Target: MPN domain-containing protein (bacterial)

Target sequence: MTEVITSLSEPLSLIRRKLPLRLKVIRPVFETLKVKELPAGYLDEAFTSPRKVAEMLAFLKAESKEYFMALHLDNKNRLLCLDRVSVGSLSASIVHPREVFKSALLSSAAGLVLVHNHPSGQTEPSHEDEEVTTRLVKAGEMLGIHVLDHIILGDGFFSFAEQGLL

Starting minibinder: REVEVYRVEKGDKTYIILEGGGRELFVIVANRKTDRAHLLLFDDDNDSLRFLQEFPTEDVEFEIDLIRRFF

In silico complex, binder last:
């Protein structure tokens, strides 16, 4: 509960400093994507399987650029939203944990599933993929927003969780 | 630049996100169950989350004001 401090004994300059004439308000904006060719109720059911994630994002396998995505999940692992964290080569694009978790906090996510594609078709994680995963897992543990998996899409998929790397 | 403040309620916790003119992101996690709050920082150079301090939840608004004045 935010308490508005109003004291008639306070200097006017202090009151005006705490109550600015202009207030910037930032609201997250969700974008709705058309998702075709999925069964009825598909998005309402839990995302507990890396195969289900790979199926939903299979369109990334054909992309010529690398996309780093985060699925925001509720406490029942149902999808809240999809965050497109970065676009472009991972060697040229840096995934910043602060941006991943700012978005996750704003959506009230309980957990995340990370996904990115390798246009080459290779599914094995790079050293950079392993490093970013470690940083995101550690930050998630501190914030109570658990990174449940990291999935790499190529000719097939690689799941960090299935390989015991989470 | 002004410090932008976001507040999210989730269960017994309030998450307060403070984003200033730099690339630092402060997060206060106030827990109503324990009556404690943690100040955390995503720092620009390290890009990792660090614990800075713990304080009672009654001090959350004071800590927000401090961050807004000096960062």
């Amino acid at each position: 509960m935010t308490e508005v401090i109003t004291s008639l004994s306070e200097p006017l300059s202090l009151i005006r400093r705490k109550l600015p004439l202009r207030l910037k308000v930032i609201r997250p904006v969700f974008e709705t994507l058309k998702v075709k060719e999925l069964p009825a109720g598909y998005l309402d059911e839990a995302f507990t399987s890396p195969r289900k994630v790979a199926e939903m994002l299979a369109f990334l396998k054909a992309e010529s650029k690398e996309y780093f995505m985060a699925l925001h999940l509720d406490n029942k692992n149902r999808l809240l939203c999809l965050d497109r964290v970065s676009v472009g080569s991972l060697s040229a694009s840096i995934v910043h944990p602060r941006e991943v978790f700012k978005s996750a906090l704003l959506s009230s996510a309980a957990g995340l599933v990370l996904v990115h594609n390798h246009p080459s078709g290779q599914t094995e994680p790079s050293h950079e993929d392993e490093e970013v995963t470690t940083r995101l897992v550690k930050a998630g543990e501190m914030l109570g927003i658990h990174v449940l998996d990291h999935i790499i899409l190529g000719d097939g998929f690689f799941s960090f969780a299935e390989q015991g790397l989470l | 630049r002004e410090v932008e403040v976001y507040r999210v309620e989730k269960g017994d916790k309030t998450y307060i996100i403070l984003e200033g003119g730099g690339r630092e992101l402060f997060v206060i996690v106030a827990n109503r169950k324990t009556d404690r709050a943690h100040l955390l920082l995503f720092d620009d150079d390290n890009d990792s989350l660090r614990f800075l301090q713990e304080f009672p939840t009654e001090d959350v608004e004071f800590e927000i004001d401090l961050i807004r004045r000096f960062f």

All structures and binding changes described here were computed, and none was measured experimentally.

## Step 1: positions 6 and 23

Y6H/R23S was predicted to bind worse than the starting design, which remained the parent. The binder's Tyr6, on strand 1, had rested against target Ile26 and Leu106. Its loop residue Arg23 had made a backbone hydrogen bond to target Arg98, despite their like charges. The variant could not be placed reliably, perhaps because the smaller, more polar histidine covered the hydrophobic pair less well.

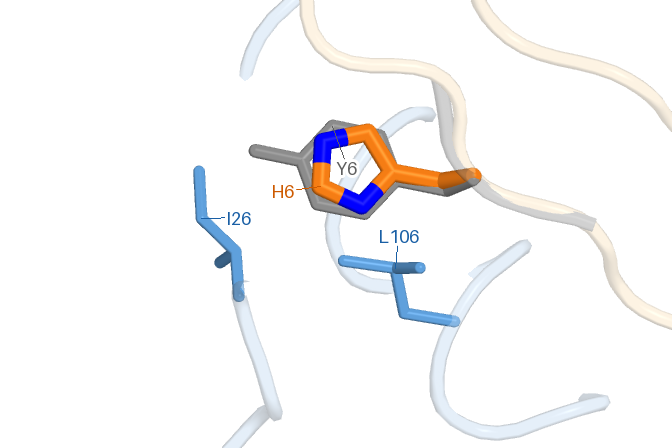
Y6H overlaid on the parent's pose near target Ile26 and Leu106, with the old side chain gray, the new one orange and target residues blue. These views use one predicted model apiece and draw its polar contacts as dashes; some don't hold up in repeat predictions, and the text doesn't count them.

## Step 2: positions 15 and 17

Y15W/I17Y lowered predicted affinity and was dropped. On binder strand 2, Tyr15 had touched target Leu105 and hydrogen-bonded to the backbone of Leu143, while Ile17 lay against Leu105 and Leu106. No dependable pose emerged. Tryptophan lacks tyrosine's hydroxyl, and both larger side chains may have crowded this patch.

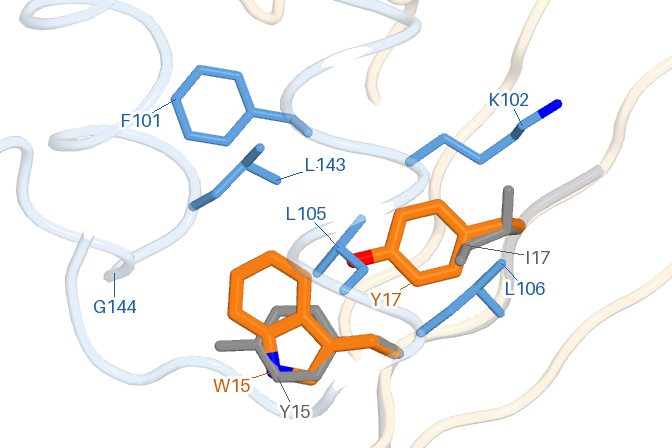
Y15W and I17Y overlaid on the parent's pose, with target Lys102, Leu105, Leu106 and Leu143.

## Step 3: positions 47 and 49

D47E/L49A was expected to be a weaker binder, so the parent stayed. On binder strand 5, Asp47 had hydrogen-bonded to target His96 and formed a salt bridge with Arg98. Leu49 had nestled against target Ala139, Met142 and Leu143. The variant's placement was uncertain. Glutamate may have overreached the polar site, and alanine would leave much of the hydrophobic patch uncovered.

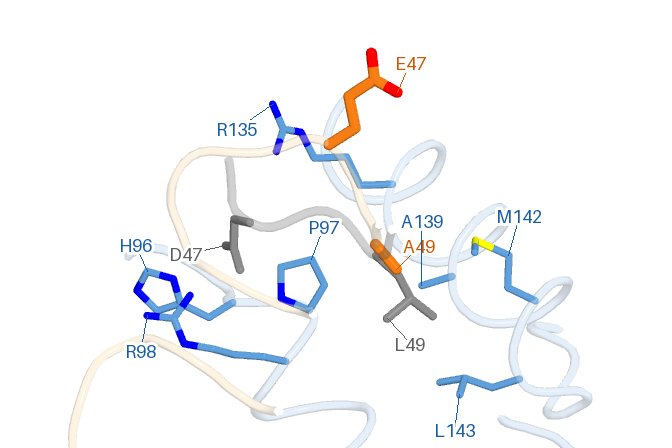
D47E and L49A overlaid on the parent's pose, among target His96, Arg98, Ala139, Met142 and Leu143.

## Step 4: positions 7 and 42

With R7N/F42L, predicted affinity fell, and neither swap was kept. The binder's Arg7 had no consistent target contact, but Phe42 on strand 4 had lain against target Pro97, Arg98, Phe101, Ala139 and Leu143. The variant found no convincing pose. Losing the broad aromatic ring was the likelier cause, though that swap was not tested alone.

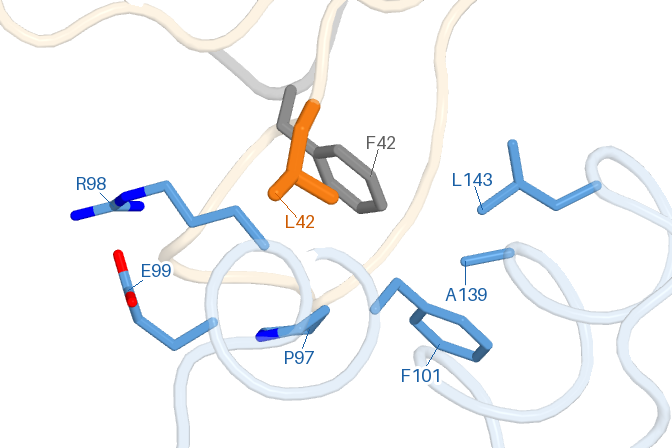
F42L overlaid on the parent's pose, near target Pro97, Arg98, Phe101 and Leu143.

## Step 5: positions 15 and 17

Y15M/I17E was predicted to bind worse and was set aside, with no reliable placement on the target. Methionine at binder position 15 could not reproduce tyrosine's hydrogen bond to the target Leu143 backbone. Glutamate would put a charge where Ile17 had met target Leu105 and Leu106, probably a poor match for those nonpolar side chains.

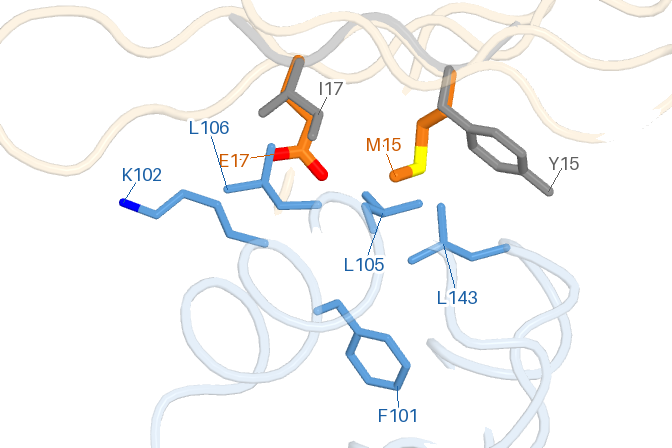
Y15M and I17E overlaid on the parent's pose, beside target Leu105, Leu106 and Leu143.

## Step 6: positions 15 and 44

Y15M/D44E also had lower predicted affinity, leaving the starting design as the parent. The binder's loop residue Asp44 had only grazed target Arg98, and glutamate kept its charge. The pose was again unresolved. Every variant lacking Tyr15 had fared worse, suggesting that its ring and hydroxyl mattered, although each carried a second swap.

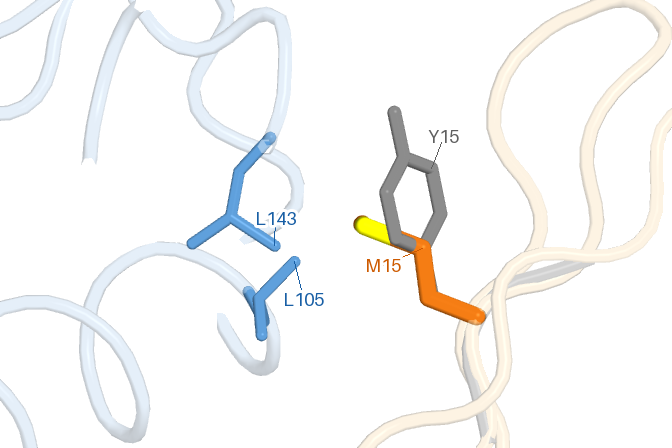
Y15M overlaid on the parent's pose, with target Leu105 and Leu143.

## Step 7: positions 24 and 25

E24L/L25A was predicted to bind better and became the parent. On binder strand 3, Glu24 had lacked a steady partner, and Leu25 had leaned on target Lys102. Afterwards the pose shifted: Leu24 made a backbone hydrogen bond to target Arg98, and Ala25 sat against that same arginine.

Binder Asp44 gained contact with target His96, and binder Asp47 formed a salt bridge with target Arg135. In exchange, binder Arg23 lost its bond to Arg98, while binder Ile17 and Val27 left target Leu106 and Leu105, respectively. The smaller alanine may have let the sheet settle differently, but the swaps were not separated.

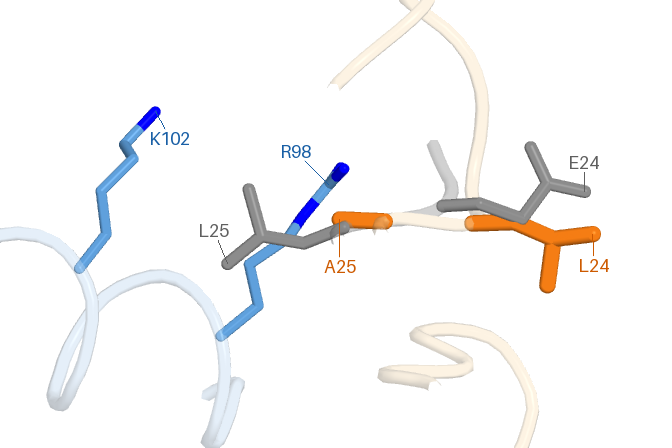
E24L and L25A beside target Arg98 and Lys102.

## Step 8: positions 8 and 49

V8Y/L49F was expected to be a much weaker binder than the new parent and was discarded. The binder's Val8 had touched target Leu105, and Leu49 had still fitted against Ala139, Met142 and Leu143. With aromatic rings at both positions, no trustworthy pose was found. Since alanine at 49 had also appeared in a losing pair, that site may have needed a medium-sized side chain.

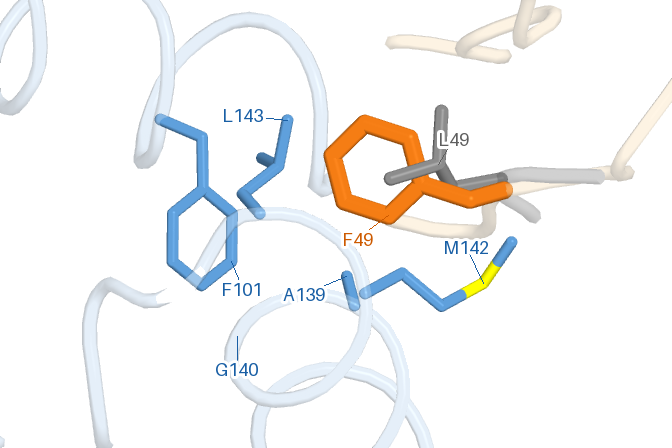
L49F overlaid on the parent's pose, near target Phe101, Ala139, Met142 and Leu143.

## Step 9: positions 22 and 25

Predicted affinity dropped sharply with G22W/A25N, and the parent was retained. The binder's Gly22 had hydrogen-bonded to target Arg98 through its backbone, with Ala25 resting against the same residue. The variant's position was unclear. Tryptophan may have strained a loop shape suited to glycine, and asparagine added bulk and polarity at a close contact.

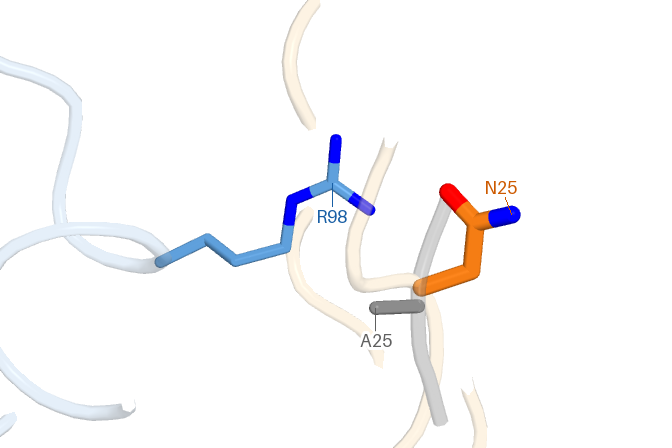
A25N overlaid on the parent's pose, next to target Arg98.

## Step 10: positions 8 and 42

V8E/F42M was predicted to bind far worse and was not kept. Glutamate introduced a charge where the binder's Val8 had met target Leu105. Methionine replaced the Phe42 ring that lay on target Pro97 and Arg98. No pose was well supported. As with leucine earlier, a nonaromatic side chain at 42 may have been a poor substitute for a flat ring.

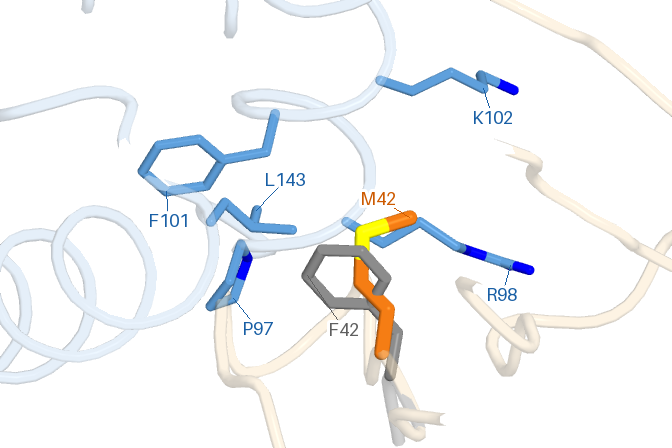
F42M overlaid on the parent's pose, with target Pro97, Arg98 and Phe101.

## Step 11: positions 2 and 47

E2N/D47S raised predicted affinity, and both swaps were carried forward. Binder position 2, in a loop, had no regular contact before or after. Ser47 kept the hydrogen bond to target His96 and the contact with Arg135, but gave up aspartate's salt bridge and its contact with Pro97. Binder Lys10 also slipped off target Ser108.

These losses did not explain the gain. Together with the earlier glutamate variant, they hinted that a short hydrogen-bonding side chain at 47 mattered more than charge.

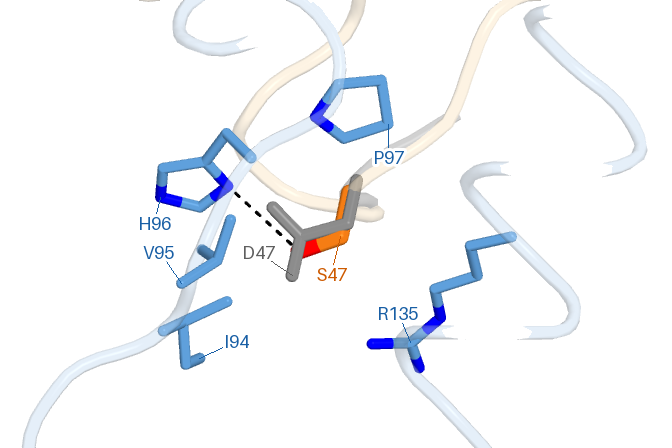
D47S near target His96, Pro97 and Arg135.

## Step 12: positions 19 and 44

E19W/D44Y was expected to be a far weaker binder, so the parent stood. On binder strand 2, Glu19 had formed salt bridges with target Arg98 and Lys102. Binder Asp44 had by then paired with Arg98 too, while its backbone bonded to target His96. The variant could not be docked with confidence, plausibly because bulky neutral rings replaced the acids facing this positive patch.

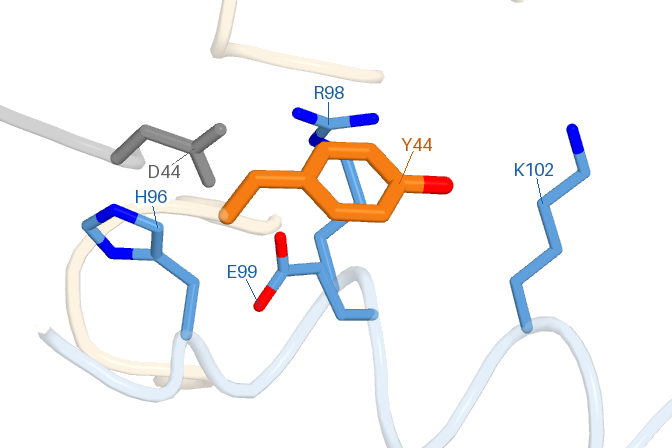
D44Y overlaid on the parent's pose, near target His96, Arg98 and Lys102.

## Step 13: positions 29 and 49

V29W/L49Y gave much lower predicted affinity and was rejected. The binder's Val29, on strand 3, had only brushed target Leu143, while Leu49 covered Ala139, Met142 and Leu143. The modelled placement was unreliable. Both swaps added bulk near Leu143, so crowding was a reasonable inference, consistent with the earlier phenylalanine at 49.

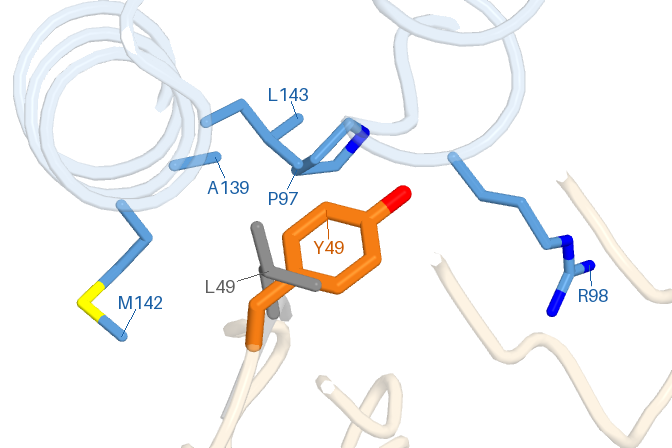
L49Y with target Ala139, Met142 and Leu143.

## Step 14: positions 17 and 23

I17L/R23P was expected to be a stronger binder and took over as the parent. At binder position 17, isoleucine had touched target Leu105, whereas leucine lay against Lys102. Binder Arg23 had no lasting contact by this stage, and Pro23 just grazed target Arg98. Binder Gly22 regained its backbone bond to Arg98, which had lapsed, and binder Val8 lost contact with Leu105.

Proline may have held the loop in a useful shape, something serine in step 1 would not have done. Leucine, unlike the earlier tyrosine and glutamate, kept position 17 aliphatic. Either swap could have contributed.

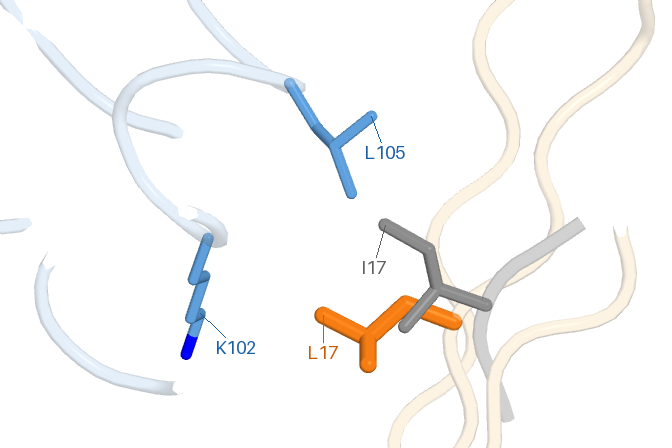
I17L with target Lys102 and Leu105.

## Step 15: positions 48 and 51

S48T/F51L was predicted to bind much worse and went no further. On binder strand 5, Ser48 had lightly touched target Pro97, and Thr48 made no steady contact. Phe51 and its replacement both skimmed target Met142. Farther away, binder Tyr6 lost a hydrogen bond to target Lys102. Such small contact changes did not readily account for so large a drop.

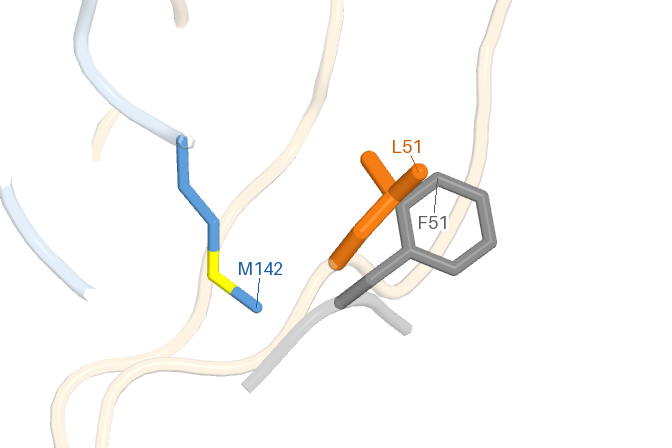
F51L next to target Met142.

## Step 16: positions 10 and 66

Predicted affinity was higher for K10L/L66R, which became the parent. On binder strand 1, Lys10 had hydrogen-bonded to the backbone of target Ala109. Leu10 instead packed against Ser108, and binder Val8 returned to target Leu105. Position 66, in the binder's helix, had no steady target contact with either residue. Closer packing along strand 1 may have outweighed the lost bond, though an indirect effect of Arg66 remained possible.

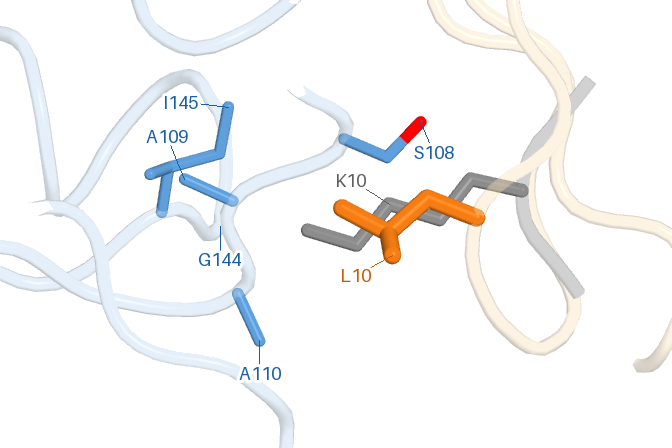
K10L beside target Ser108, Ala109 and Ala110.

## Step 17: positions 10 and 24

L10F/L24A was predicted to bind far worse, and the parent was kept. The binder's Phe10 touched target Ala110 in place of leucine's partner, Ser108. Position 24 made only glancing contact with target Arg98 as either leucine or alanine. Binder Leu40 lost target Leu143, and binder Asp44 lost its packing on target His96. The larger ring or the trimmed side chain may have unsettled the sheet's fit.

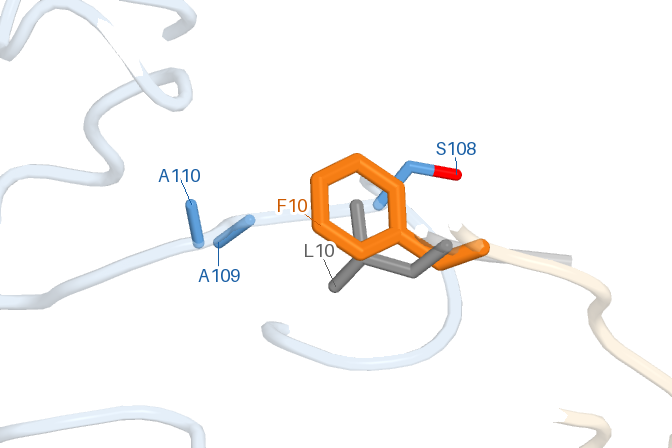
L10F near target Ser108, Ala109 and Ala110.

## The final design

The best design came from step 16 and carried E2N/K10L/I17L/R23P/E24L/L25A/D47S/L66R. It was predicted to bind far better than the start, with a confidently modelled interface.

Final sequence: RNVEVYRVELGDKTYILLEGGGPLAFVIVANRKTDRAHLLLFDDDNSSLRFLQEFPTEDVEFEIDRIRRFF

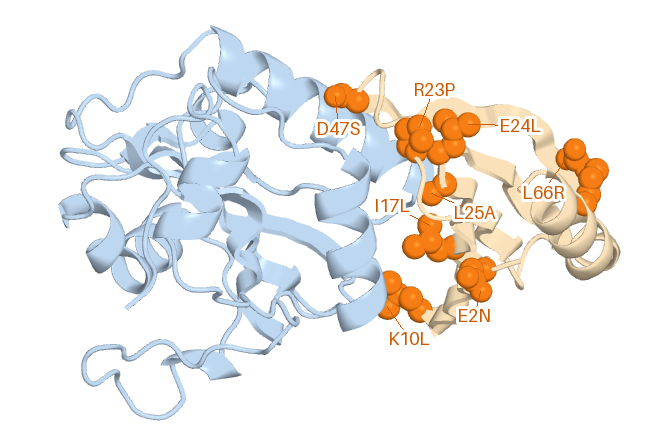
The final complex, with the target pale blue, the binder pale orange and side chains that differ from the start as orange spheres.

## What the predictions favored

Every swap was tested in a pair, so these preferences were inferred. The predictions favored a sheet whose hydrophobic side chains fitted the target's helices. Binder Phe42 supplied a ring against target Pro97, Arg98 and Phe101, and binder Leu49, joined by Leu40, covered target Met142 and Leu143. Binder Tyr15 combined packing on target Leu105, Leu143 and Ile145 with a hydrogen bond to the Leu143 backbone. Binder Tyr6, Val8, Leu10 and Leu17 extended the packing across target Lys102, Leu105, Leu106 and Ser108.

Around target His96, Arg98 and Lys102, the predictions favored acids at binder positions 19 and 44 and a short hydrogen-bonding residue at 47. They also favored a Gly22–Pro23 loop followed by Leu24 and a small Ala25.

The swaps to avoid, judging by the predictions, were aromatic rings at binder positions 8, 10, 17 and 49, acids at 8 and 17, and alanine at 49. Replacing Tyr15 or Phe42, or exchanging the acids at 19 and 44 for bulky neutral residues, was likewise disfavored.